# Reshaping a minibinder against a copper-responsive regulator

The target was a Cu(I)-responsive transcriptional regulator from Simiduia: MQINDVARVTGLTPKAIRYYEAQSLVIPHQRASNGYRIYSRENLDHLCFLQHARAVGFSVKESGHLLALYADQANHSASVKALVAEKLSQLQQKRKEIERLEATLTDLWACCDGQENSRCAILDRLATAGFDTNFPRDSKEADNV

The starting design was a 65-residue minibinder: GHNHELTEEDMEILRYVAFEASEEEGARFLKAAVEAGNYKLTRMLMIIYGLKSENEMMAFIKKFQ

Backbone model:
């Protein structure tokens, strides 16, 4: 099976398939004499695995680690559960940050009646030097210069 | 440390090229990698674009100049 057929079956682009080769995650089974890549069934199974891992939010590095555990076929249940638990913790933290942002924007939206033809209460609050945000503090780690 | 390792910025370029970039953007990254002497990034970009030789690489870059 050649790369365009693999792309059609997996839903990956040919560039993504070659990217996984460049990262040494999926190496084509062999090459034809003209240099064309020839993919095996195992290659397709591994590409689908990576696609699914990426779709649920694993990084390329994490997806490669999961693929190695999958391909080993030994019992790695504790290691896999640990990787999933860390991803869940990351997602839960992001959800909380989004909820805080939503609450802040809701309060800002509510402070203006939308009928002003001069100063907007929202803009005045954002301009206030002591404006309290509930945003993540990574944007504030750098001190004011 | 290994002096041949890709940087974090190089890894992000590879991801962007693989999943998001146009061919024109990819050609620009490849040209920049060649001019900077970043041979490992150059090789990886050649793999991603299926470029098998320096001649094919230069033709790809020239196509989008």
């Amino acid at each position: 099976m050649q790369i365009n057929d693999v792309a059609r079956v997996t839903g990956l682009t040919p560039k993504a398939i070659r990217y996984y080769e460049a990262q040494s995650l999926v190496i084509p089974h062999q090459r034809a004499s003209n240099g064309y890549r020839i993919y095996s069934r195992e290659n397709l199974d591994h590409l689908c695995f990576l696609q699914h891992a990426r779709a649920v939010g694993f990084s390329v590095k994490e997806s490669g680690h999961l693929l190695a555990l999958y391909a080993d076929q030994a019992n790695h249940s504790a290691s896999v559960k640990a990787l999933v638990a860390e991803k869940l913790s990351q997602l839960q933290q992001k959800r909380k940050e989004i909820e805080r942002l939503e609450a802040t924007l809701t309060d800002l939206w509510a402070c203006c009646d939308g009928q002003e033809n001069s100063r907007c209460a929202i803009l005045d609050r954002l301009a206030t030097a002591g404006f309290d945000t509930n945003f993540p503090r990574d944007s504030k780690e750098a001190d004011n210069v | 440390g290994h002096n041949h390792e890709l940087t974090e910025e190089d890894m992000e370029i590879l991801r962007y090229v693989a999943f998001e970039a146009s061919e024109e953007e990819g050609a620009r990254f490849l040209k920049a990698a060649v001019e900077a002497g970043n041979y490992k990034l150059t090789r990886m970009l050649m793999i991603i674009y299926g470029l098998k030789s320096e001649n094919e690489m230069m033709a790809f870059i020239k196509k989008f100049q």

The site centred on a helical stretch of the target that displayed K15, A16, R18, Y19, Y20 and A22. From the binder's first helix, L14, A18 and F19 gathered around target Y19, with F19 also reaching target A16 and Y20. Binder V17 and A21 made backbone hydrogen bonds to target K15. The binder's third helix brought M44, I48 and Y49 to the same stretch.

All structures and outcomes here were computed rather than measured, with each effect judged by comparing predicted interfaces. Each mutant was built on the best design so far, called the parent, and compared with it.

## The surface around target K15 and Y19

The first mutant carried R15Q, in the binder's first helix, and it ranked worse than the parent. The arginine had only grazed target Y19 and R54, yet with glutamine the model could not place the binder with confidence. Glutamine is shorter and uncharged, but such faint original contacts did not explain the loss.

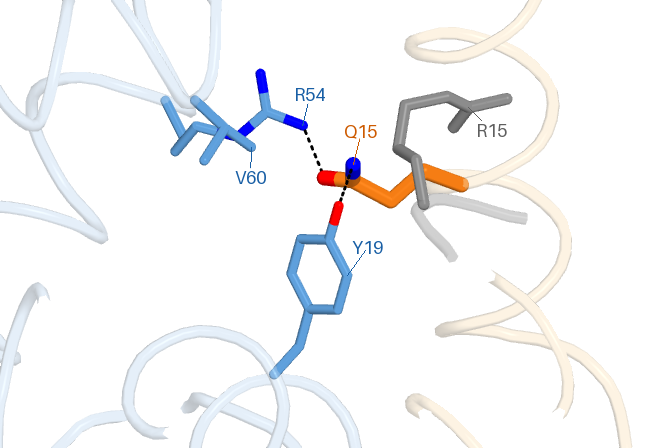
Binder R15Q beside target Y19, R54 and V60, with the old side chain in gray, the new one in orange and target residues in blue. Only one of the repeated predictions is pictured each time, with dashes for its possible hydrogen bonds; the text counts only contacts that most of the models share.

With I48W, in the binder's third helix, the modelled interface deteriorated. The isoleucine had nestled against target K15 and Y19 and made a backbone hydrogen bond to target R18. No reliable arrangement emerged for the mutant. Tryptophan is also hydrophobic, but its broad, rigid rings may have been too much for a space that suited a compact, branched side chain.

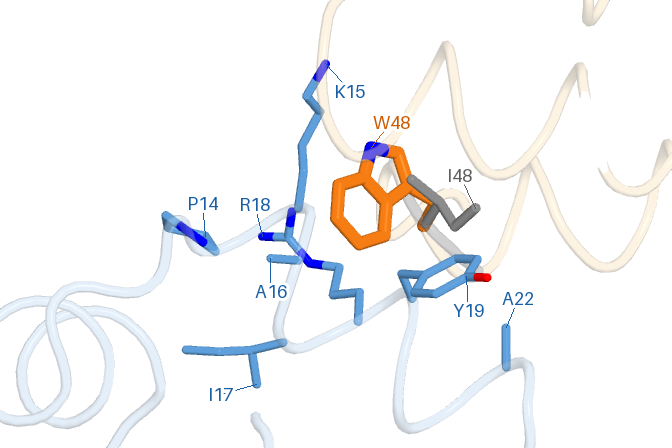
Binder I48W, laid onto the parent's pose, near target K15, R18, Y19 and A22.

Next door on the binder, Y49M was predicted to bind worse. The tyrosine had lain against target K15, whereas the methionine mutant had no well-defined position on the target. An aromatic ring offers a flat face to lysine's long carbon chain and can also attract its positive charge, which a flexible methionine probably could not match.

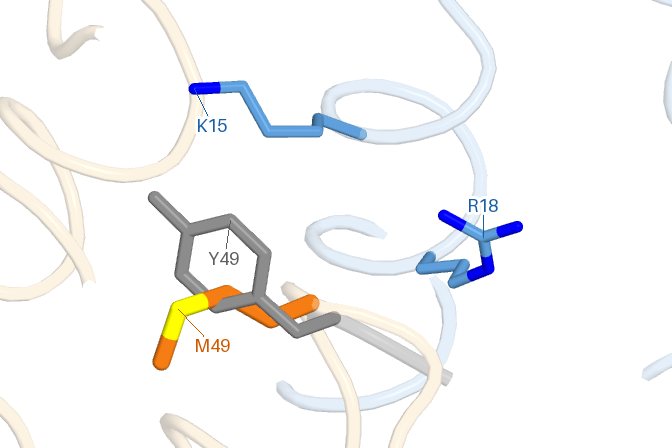
Binder Y49M, superimposed on the parent's pose, with target K15 and R18.

Y49R, at the same position, made the design less likely to bind, by the model. The tyrosine's contact with target K15 again gave way to an uncertain complex. Arginine would have brought a positive charge close to target K15 and R18, so repulsion was plausible. Since neutral methionine had also lost ground, however, the missing ring was the simpler shared explanation.

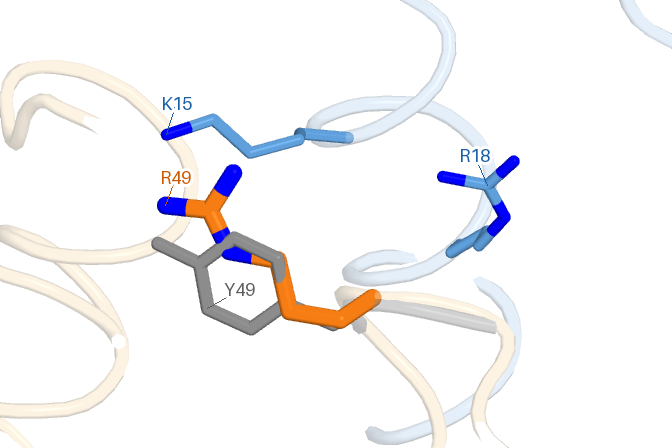
Binder Y49R near target K15 and R18, overlaid on the parent's pose.

Back in the binder's first helix, A18L lowered predicted affinity. The alanine's methyl group had rested directly against target Y19, and with leucine the model found no convincing fit. A larger hydrophobic residue can bury more surface when there is a cavity to fill, but here there may have been no spare room.

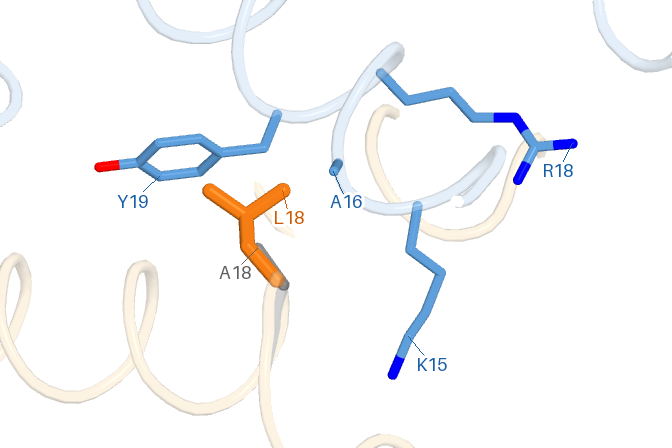
Binder A18L, set onto the parent's pose, among target K15, A16, R18 and Y19.

Pairing A18L with F19Y gave a binder that ranked worse. In the parent, A18 had met target Y19 while F19 lay across target A16, Y19 and Y20. The mutant's placement was too doubtful to show what became of those contacts. Tyrosine adds a hydroxyl that needs water or a hydrogen-bond partner, but its effect could not be separated from that of the leucine, which was already unfavorable alone.

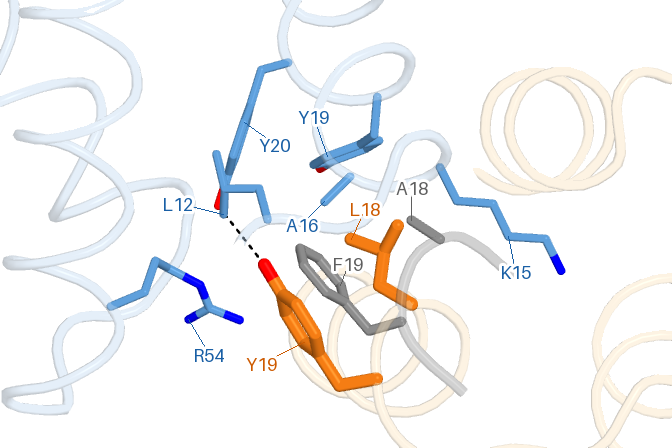
Binder A18L and F19Y, with target K15, A16, Y19 and Y20.

The binder replacement A18D was predicted to bind worse as well. Alanine's contact with target Y19 had no dependable counterpart, since the mutant could not be firmly positioned. Aspartate might seem a match for nearby target K15 and R18, but pressing a carboxylate against an aromatic ring strips away water with little in return. Together with the leucine result, this suggested a position suited to something small and nonpolar. The starting design remained the parent.

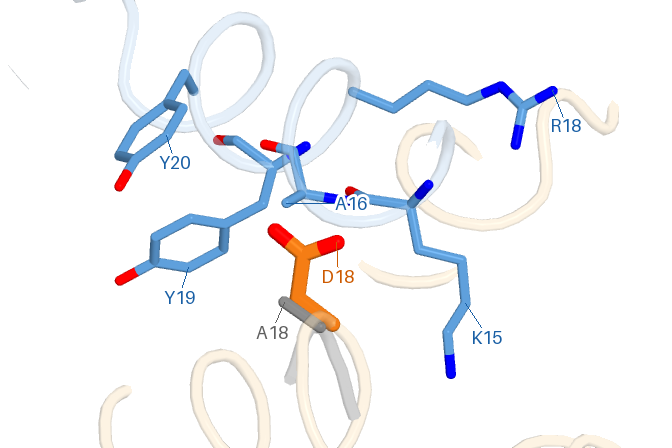
Binder A18D, laid onto the parent's pose, facing target K15, R18 and Y19.

## The flanks near target V60 and R31

The next mutant combined R15M in the binder's first helix with K52E in the loop after its third, and the modelled interface improved. Where arginine had merely brushed target Y19 and R54, methionine settled against target Y19 and V60. Binder K52 had hardly reached target Y36, while the new glutamate formed a salt bridge with target R31.

Both changes made chemical sense: one put a nonpolar chain against nonpolar surface, and the other offered a negative charge to an arginine. Neither was tried alone, so the credit belonged to the pair. Both were carried forward in the new parent.

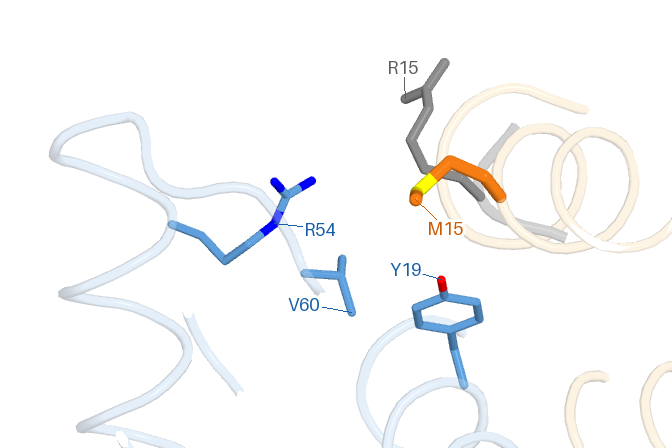
Binder R15M beside target Y19, R54 and V60.

## The helix face at target Y19 and A22

On this parent, the binder replacement I48Y ranked far worse. Isoleucine had supplied contacts with target K15 and Y19 and the backbone hydrogen bond to target R18, while tyrosine left the binder's position unresolved. As with tryptophan, a large aromatic ring seemed to be a poor shape for this spot.

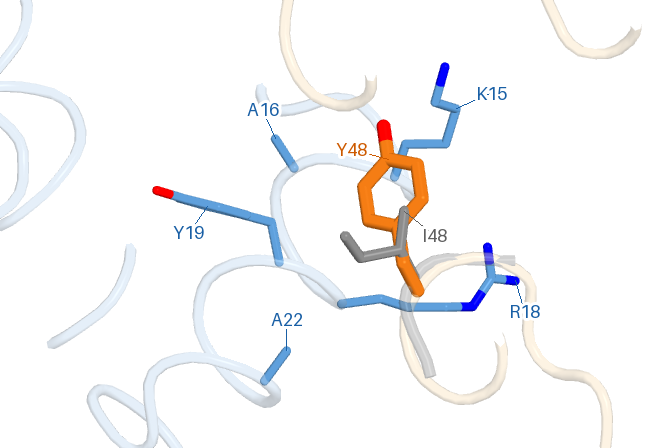
Binder I48Y, superimposed on the parent's pose, with target K15, R18, Y19 and A22.

Predicted affinity was lower with I47K, in the binder's third helix. Both the old isoleucine and the new lysine leaned on target A22, so the contacts alone did not account for the difference. Target E21 was nearby, but no salt bridge with it appeared. A branched hydrophobic residue may simply have been a better partner for alanine's methyl group.

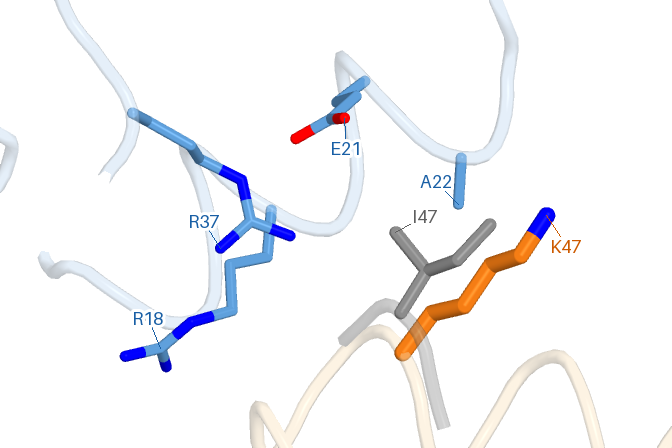
Binder I47K near target R18, E21, A22 and R37.

When A18R and I47M entered the binder together, the modelled interface deteriorated sharply. The parent's A18 had sat against target Y19 and its I47 against target A22, but the mutant yielded no trustworthy complex. A long, charged arginine in place of alanine fitted the earlier pattern of trouble at that position, although the methionine could also have contributed. Neither was kept.

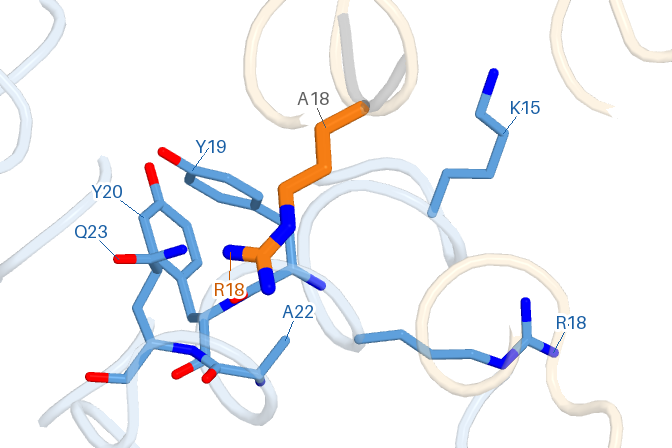
Binder A18R, overlaid on the parent's pose, near target K15, R18, Y19 and A22.

## Target Q23 and the neighboring surface

With M11E, in its first helix, the binder was predicted to bind better. Methionine had made only glancing contact with target Q23, whereas glutamate formed a hydrogen bond to it. Binder M44 also gained a contact with the same glutamine. A carboxylate is a good acceptor for glutamine's amide, so a specific polar pairing probably served this edge better than a loose hydrophobic chain. M11E joined the parent.

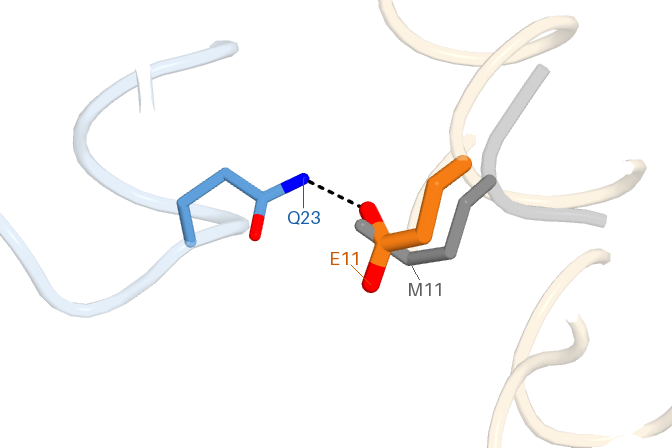
Binder M11E and target Q23.

M15Q, also in the binder's first helix, left predicted affinity about the same. In this parent's model the methionine touched target V60, and the glutamine lay against both V60 and Y19. The two side chains are similar in length and could apparently cover much the same surface.

Glutamine at this position had ranked worse than arginine in the starting design. Contacts gained since then may have made the position more forgiving, though that was not tested directly. The parent kept M15.

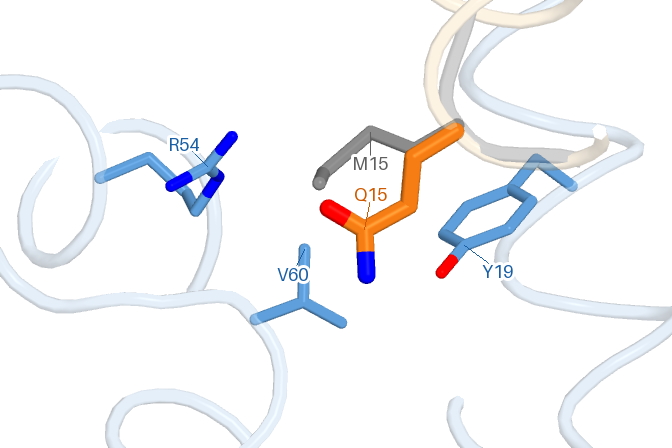
Binder M15Q with target Y19, R54 and V60.

A mutant with E8W in the binder's first helix and I48L in its third was far less likely to bind, by the model. Neither glutamate nor tryptophan at position 8 had a lasting contact with the target. Leucine kept the backbone hydrogen bond to target R18 and the contact with target Y19, but lost isoleucine's contact with target K15.

Elsewhere, binder E11 lost its hydrogen bond to target Q23, binder M44 came away from target A22 and Q23, and binder F19 gained a contact with target V60. Leucine branches one carbon farther from the backbone than isoleucine, and that difference may have shifted the whole binder. An indirect effect of E8W could not be excluded.

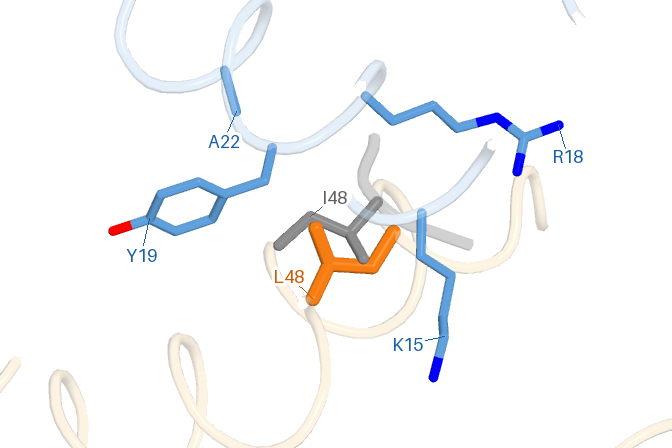
Binder I48L among target K15, R18, Y19 and A22.

## The binder's loops and the edges of the site

G50D, in the loop just beyond the binder's third helix, raised predicted affinity. Glycine, with no side chain, had scarcely met target R18. Aspartate rested against that arginine and formed a salt bridge with target R37. The same amino acid had been unfavorable at binder position 18, but here it apparently had both room and a positive partner within reach. This mutant became the parent.

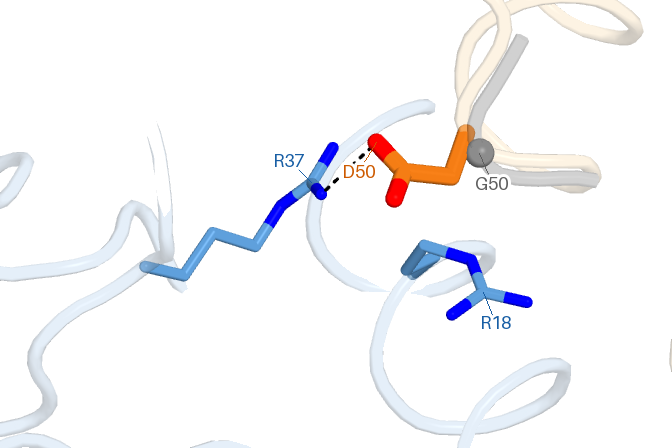
Binder G50D with target R18 and R37.

Combining M15Q with the binder loop replacement N38H gave a mutant that ranked about level with the parent. Methionine and glutamine at position 15 each lay against target Y19 and V60, while neither asparagine nor histidine at position 38 engaged the target consistently. The unchanged contacts fitted the unchanged outcome, and neither replacement was carried forward.

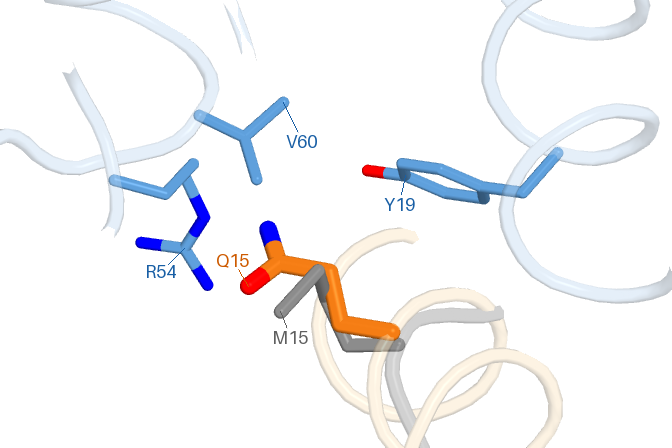
Binder M15Q shown next to target Y19, R54 and V60.

## The whole interface

The best design carried M11E, R15M, G50D and K52E. It ranked far better than the starting design, and its interface was predicted with confidence.

Its sequence was: GHNHELTEEDEEILMYVAFEASEEEGARFLKAAVEAGNYKLTRMLMIIYDLESENEMMAFIKKFQ

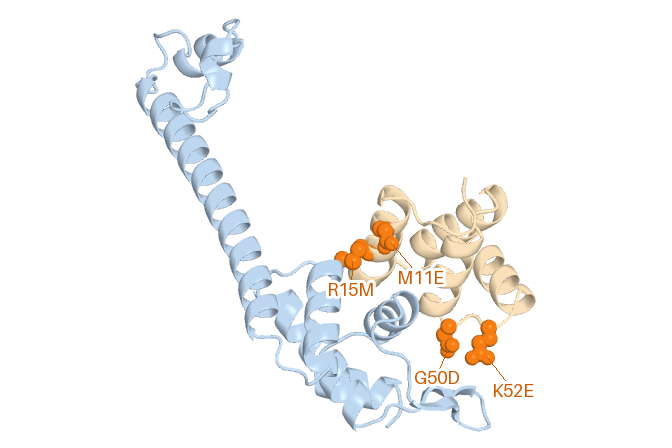
The whole final complex, with the target in pale blue, the binder in pale orange and the side chains that differ from the start as orange spheres.

The predictions favored a closely fitted, mostly hydrophobic centre around target K15 and Y19. On the binder, that meant a small alanine at 18, a branched isoleucine at 48 and an aromatic tyrosine at 49, with isoleucine preferred to lysine at 47 beside target A22. Binder L14, F19 and M44 completed this surface, supported by the backbone hydrogen bonds of V17 and A21, although none of these was varied alone. Binder position 15 covered target Y19 and V60 and, in the later parents, accepted methionine or glutamine about equally.

Around that centre, the predictions favored acidic side chains with specific partners: binder E11 for target Q23, D50 for target R37 and E52 for target R31, the last tested only alongside R15M. They argued against added bulk or charge at binder position 18, large rings at 48 and loss of the ring at 49. Even leucine at 48 was suspect, though it was tried only with another replacement. By the model, this target was best served by preserving the central fit and turning faint contacts at the rim into well-matched ones.